Mutating a minibinder against a RelE/StbE family toxin

The starting design is a helical minibinder of 91 residues that lays its third and fourth helices against a bacterial addiction module toxin of the RelE/StbE family. All structures and outcomes described here are computed predictions, and none has been measured.

Target sequence: MRVFKNSWFQRFAKKEGITDEVLLEAVTRAEQGLIDADLGGGVIKQRIAKQGKGKSSGYRSIIIFKKGDKAFFVFGFPKNQRQNISEEELAAFKKLAKEVFKLSDELIVAAIANGTWIEVSIDE

Starting binder sequence: QESALEYAQRVKRETKNPEARELLQEIIDILQNPSIKPMRKVVQVMGYVQELMGKPGMFPPAIEILIRVRKAAEAARAARGEGGEGEDAEQ

On binder helix 3, M39, V43 and M46 cover a largely nonpolar target patch formed by L107, A110, A111, T116 and W117, while Q50 and E51 reach target N6 and R11. Helix 4 runs along the target's surface from E89 to K102, offering F59, I63 and I67 for packing and E64 and R70 for salt bridges. Each mutant is made from, and compared with, the current lead, initially this design.

The first mutant combines F59Y and I67K. F59 rests on target E89, A92 and F93, and I67 on target K95 and E99. Predicted binding is about the same, so neither is kept. Tyrosine gives up F93 and lysine gives up K95, with no evident net cost.

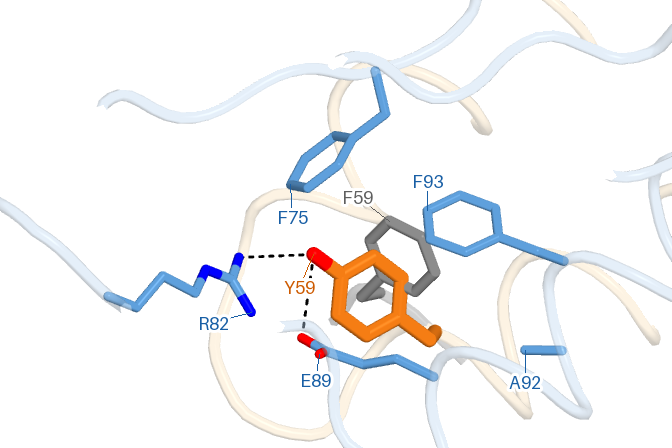
F59Y near target E89, A92 and F93, with the old side chain gray, the new one orange and target residues blue. In every panel, a dashed line is a polar contact in that particular model; the text goes by what most predictions agree on, which may be fewer bonds.

R70N replaces the arginine that pairs with target E99 and leans on target K102. The mutant is predicted to bind worse. It has no reliable bound structure to inspect, but a short, neutral amide could not preserve the salt bridge.

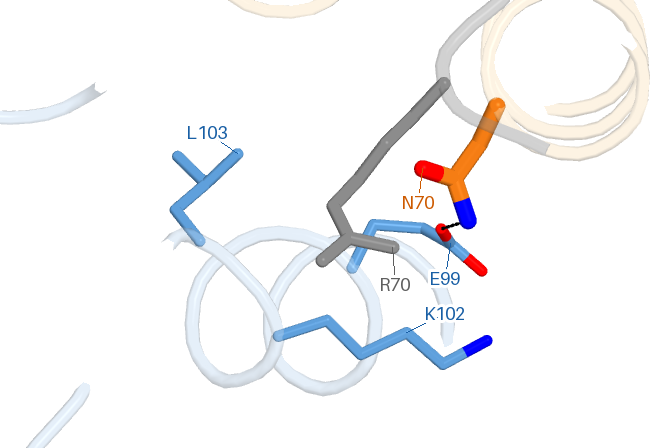
R70N beside target E99, K102 and L103.

E51D shortens the partner of target R11, while I67S changes the side chain lying on target K95 and E99. The prediction hardly moves, and the lead stands. Aspartate still pairs with R11, and serine hydrogen bonds to E99, perhaps offsetting the lost packing.

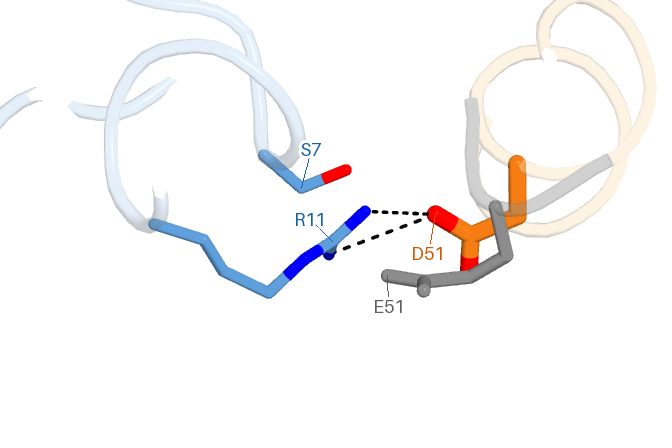
E51D with target S7 and R11.

Next come V43F, where valine meets target A110 and A111, and I67H, again over target K95 and E99. This pair is predicted to bind more weakly. Neither new side chain can be placed with confidence; crowding by the phenyl ring is plausible, but the histidine may also contribute.

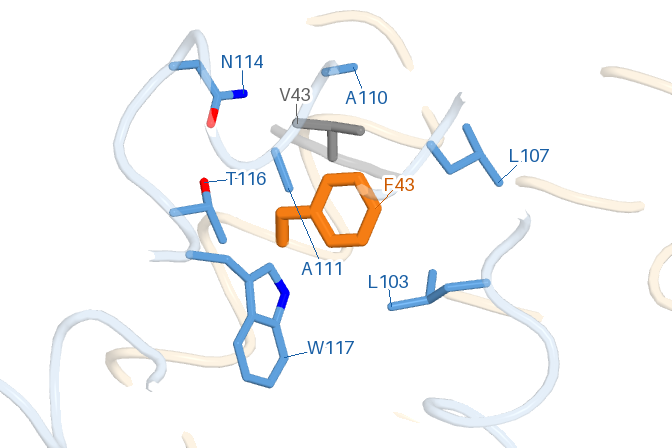
V43F among target L107, A110, A111 and T116.

M53Q alters a helix 3 methionine that has no consistent contact with the target. The mutant is predicted to bind far more tightly and becomes the current lead. Glutamine fits against target W8 and F75 and hydrogen bonds to the backbone of target V74. Its amide probably supplies an anchor that methionine cannot. Further along the helix, binder R40, V43 and M46 pick up target A110, L107 and E99, respectively.

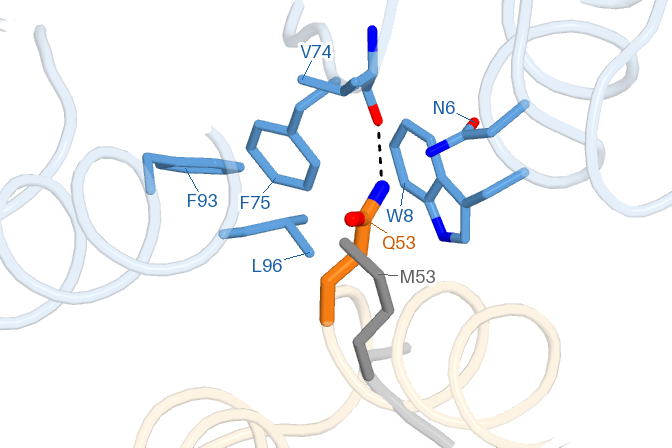
M53Q with target W8, V74 and F75.

Q53M returns methionine to that site by target W8, V74 and F75, and I67E puts an acid where isoleucine meets target K95 and E99. Together they are predicted to bind far worse. E67 forms a salt bridge with target K95, but M53 touches only target L96. Losing the backbone hydrogen bond is a likely cause, although the glutamate's share is unknown.

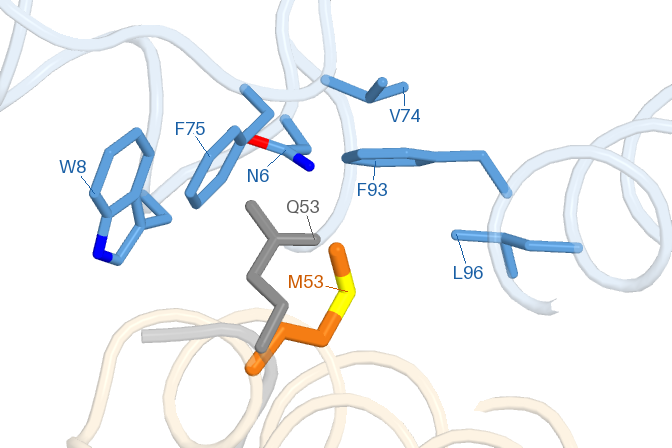
Q53M near target W8, V74, F75 and L96.

R70K keeps the positive charge of the residue touching target E99 and K102. Much weaker binding is predicted. Lysine retains the E99 salt bridge but leaves K102, and helix 3 loses contacts, including the hydrogen bond from Q50 to target N6. Arginine's reach and broad guanidinium group seem to matter beyond its charge.

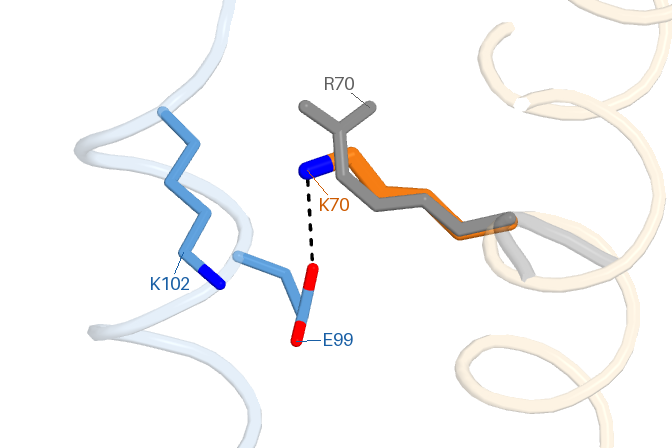
R70K beside target E99 and K102.

G47N adds a side chain where glycine just grazes target T116, and R70D reverses the charge facing target E99 and K102. The mutant is predicted to bind much worse. N47 meets target T116 and hydrogen bonds to target S7, while D70 pairs with K102 but sits close to the acidic E99. That repulsion may outweigh the new bonds, though filling the space at position 47 could also cost something.

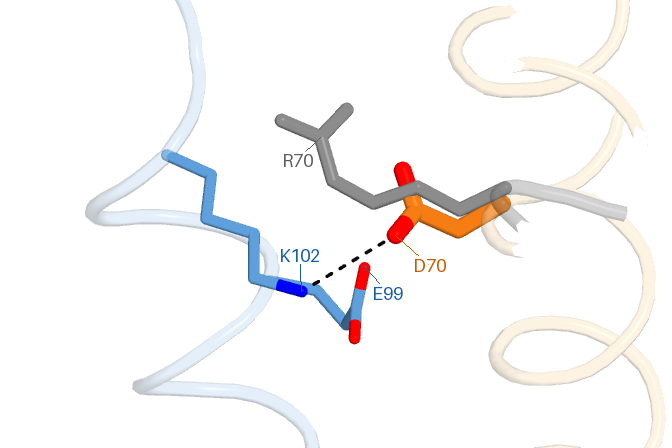
R70D beside target E99 and K102.

V43Y and G47S enlarge the valine on target L107 and A111 and the glycine near target T116. The result is predicted to bind far more weakly. Tyrosine adds target A110 and serine rests on T116, yet binder M46 comes off target W117. The combined bulk may keep helix 3 from seating closely.

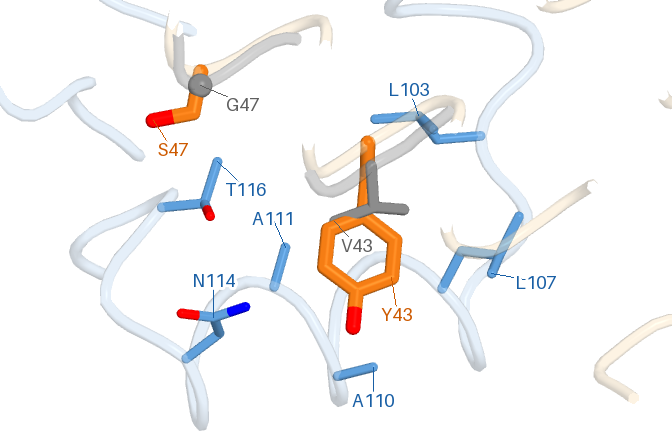
V43Y and G47S against target L107, A110, A111 and T116.

A4P changes a helix 1 residue with no lasting target contact, and F59P removes the ring lying on target A92, F93 and L96. Predicted binding is essentially unchanged, and the lead stays. P4 finds no partner, P59 only brushes A92, and binder Q53 loses target W8. The ring appears dispensable here, perhaps because proline is easily accommodated near the start of a helix.

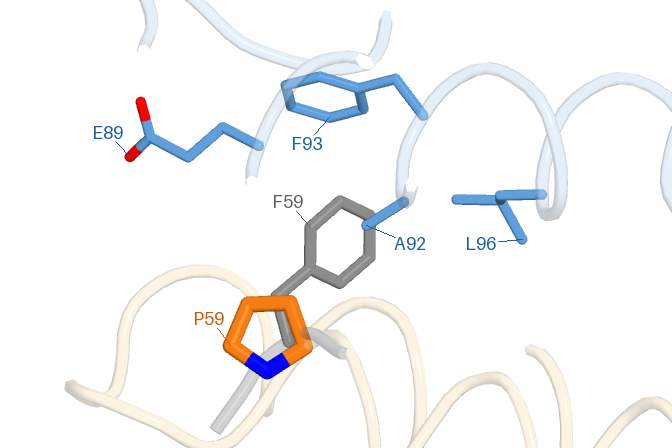
F59P near target A92, F93 and L96.

I63L rearranges the branching of a side chain on target A92, K95 and L96, while Q91H changes the binder's last residue, which skims target E106. This mutant is predicted to bind far worse. Leucine loses K95 and histidine has no stable contact, small changes that do not explain so large a drop.

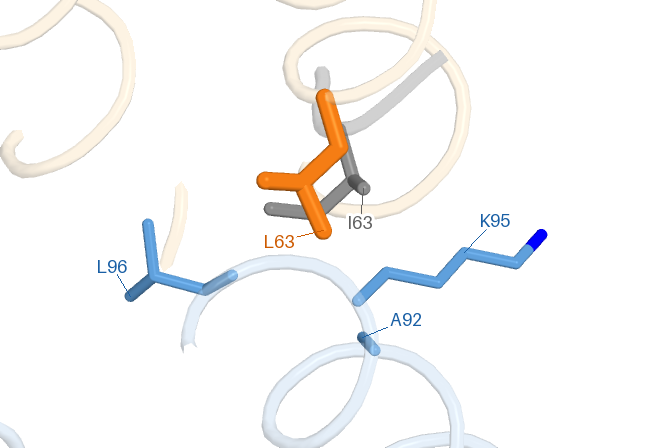
I63L with target A92, K95 and L96.

L66A trims a helix 4 leucine that lies against target E99. The mutant is predicted to bind much more weakly, and its bound position is uncertain. The leucine may both pack against the target and brace the binder's own helices.

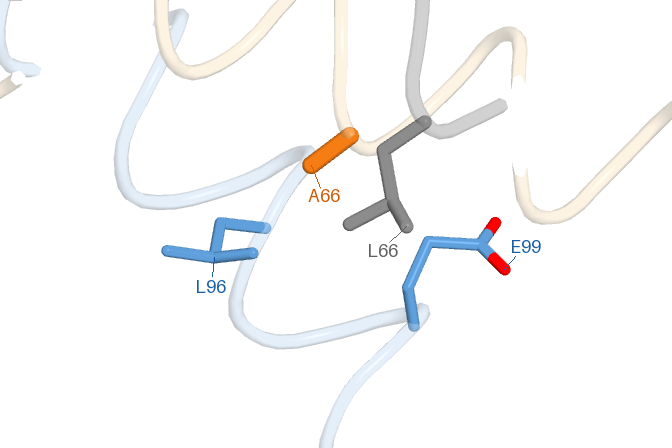
L66A near target L96 and E99.

Q53V replaces the glutamine at target W8, V74 and F75, and F59R the ring on target A92, F93 and L96. Far worse binding is predicted. Valine makes no sustained contact. Arginine touches target F75 and F93 and pairs with target E89, but approaches the positive target R82. The missing anchor is a likely culprit, with repulsion possibly adding to it.

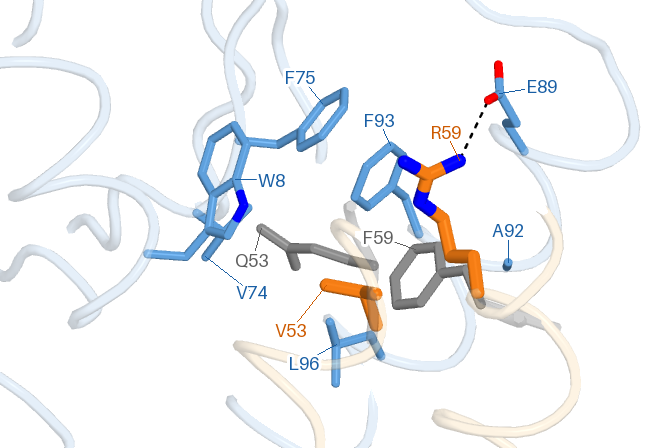
F59R and Q53V among target W8, V74, F75, E89 and F93.

R40M changes a residue resting on target A110, and Q53L puts a hydrocarbon in place of the amide bonded to target V74. The pair is predicted to bind far more weakly. Methionine keeps A110, while leucine trades target W8, V74 and F75 for F93. Nonpolar packing seems a poor substitute for the hydrogen bond, though the two mutations are not separated.

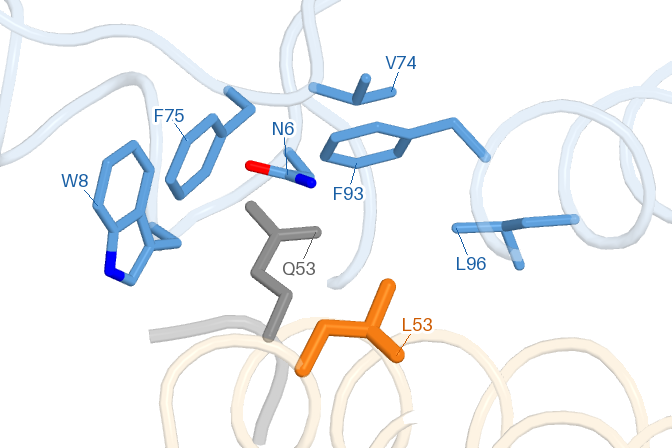
Q53L with target W8, V74, F75 and F93.

I67R, on its own, replaces the isoleucine spanning target K95 and E99. It is predicted to bind much worse. Arginine touches E99 without a salt bridge and leaves K95, and the helix 3 contacts gained alongside Q53 disappear. Since lysine and serine were tolerated in double mutants of the starting design, the need for isoleucine may depend on how the current lead sits.

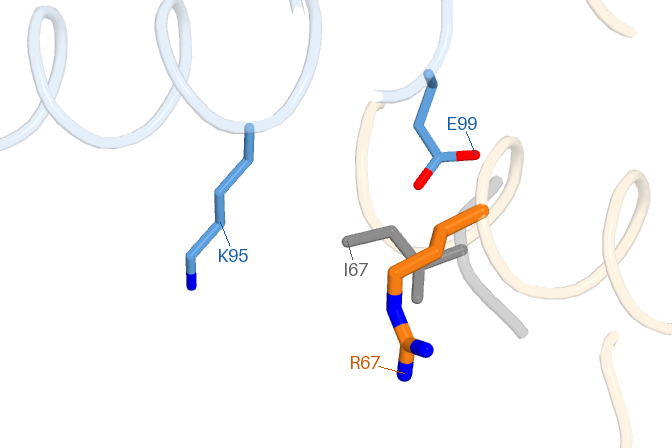
I67R beside target K95 and E99.

Q50N shortens a glutamine that hydrogen bonds to target N6 and touches target W117, and I63L revisits the site on target A92, K95 and L96. The mutant is predicted to bind about as well as the lead and is not carried forward. Asparagine keeps only packing against N6, while leucine holds all of isoleucine's partners. Leucine can therefore fit here, so the earlier drop is hard to assign to I63L alone.

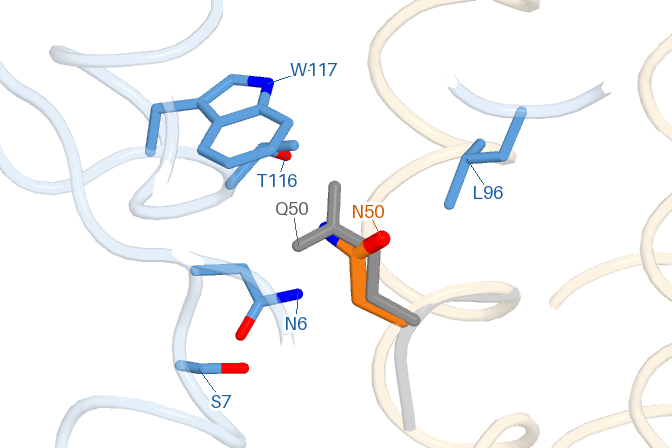
Q50N near target N6, S7 and W117.

L66S puts a small polar residue in place of the leucine on target E99. The prediction is for far weaker binding, with no dependable placement on the target. As with alanine, the loss of nonpolar bulk is the probable reason.

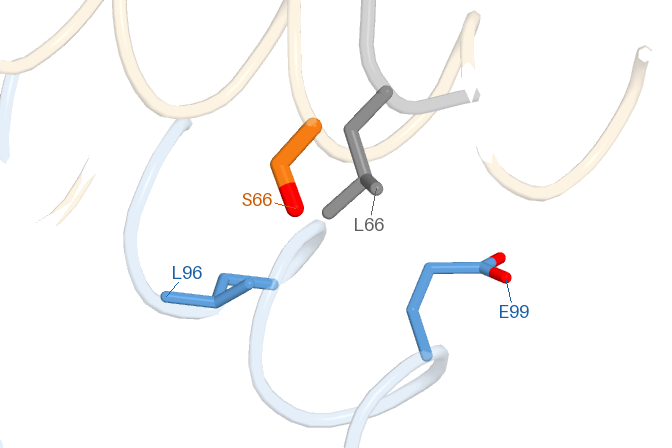
L66S near target L96 and E99.

V42Y and V43L change neighbouring valines, the first without a regular target partner and the second on target L107 and A111. This mutant is predicted to bind better and becomes the current lead, retaining Q53. Y42 hydrogen bonds to both the backbone and the side chain of target E99. L43 covers target A110 and A111, and its backbone hydrogen bonds to target T116. The added polar contacts plausibly explain the gain, but neither mutation can be credited alone.

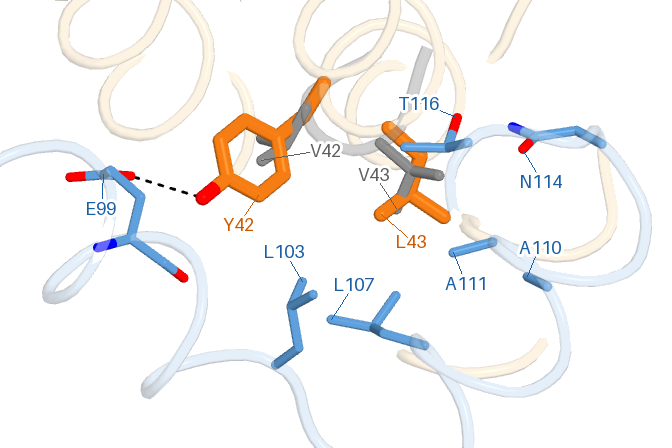
V42Y and V43L with target E99, A110, A111 and T116.

F59Y now adds a hydroxyl to the ring lying on target A92, F93 and L96. The mutant is predicted to bind far more weakly. Tyrosine loses A92, binder L43 loses its bond to target T116, and binder M46 leaves target E99 and V100. Given that earlier double mutants tolerated tyrosine and proline, the hydroxyl may disturb the seating of this particular lead.

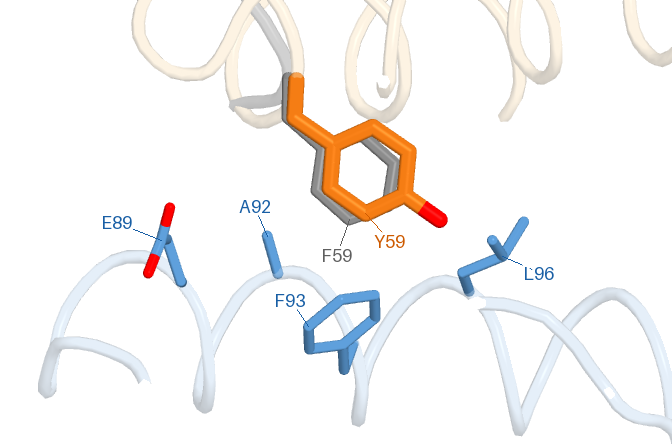
F59Y near target A92, F93 and L96.

The best design overall carries V42Y, V43L and M53Q. It is predicted to bind far more tightly than the starting design, and its interface is modelled with confidence.

Final binder sequence: QESALEYAQRVKRETKNPEARELLQEIIDILQNPSIKPMRKYLQVMGYVQELQGKPGMFPPAIEILIRVRKAAEAARAARGEGGEGEDAEQ

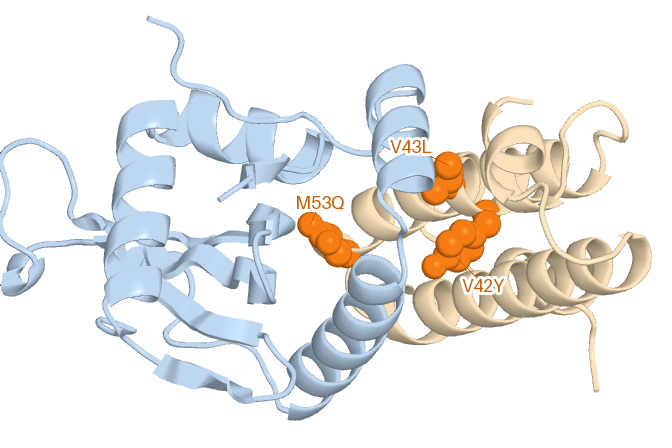
The whole final complex, with the target pale blue, the binder pale orange and the side chains changed by V42Y, V43L and M53Q as orange spheres.

For this target, the predictions most clearly favor glutamine at binder position 53, where it reaches the backbone of target V74 beside W8 and F75. Elsewhere on helix 3 they favor Y42 and L43 as a pair, with M39 and M46 covering the target's nonpolar patch. On helix 4 they favor leucine at 66, isoleucine at 67 and arginine at 70, all converging on target E99. Phenylalanine at 59 and a branched nonpolar residue at 63 cover the surface around target L96, and acids at 51 and 64 meet target R11 and K95. Double mutants suggest some latitude at binder positions 50, 51 and 59.

The predictions argue against nonpolar replacements at binder position 53, small residues at 66 and shorter side chains at 70, even lysine. Once Q53 is present, they also disfavor arginine at 67 and, in the final design, tyrosine at 59. Aromatic rings at 43 and side chains at 47 look unpromising too, though these appear only in combination with other mutations.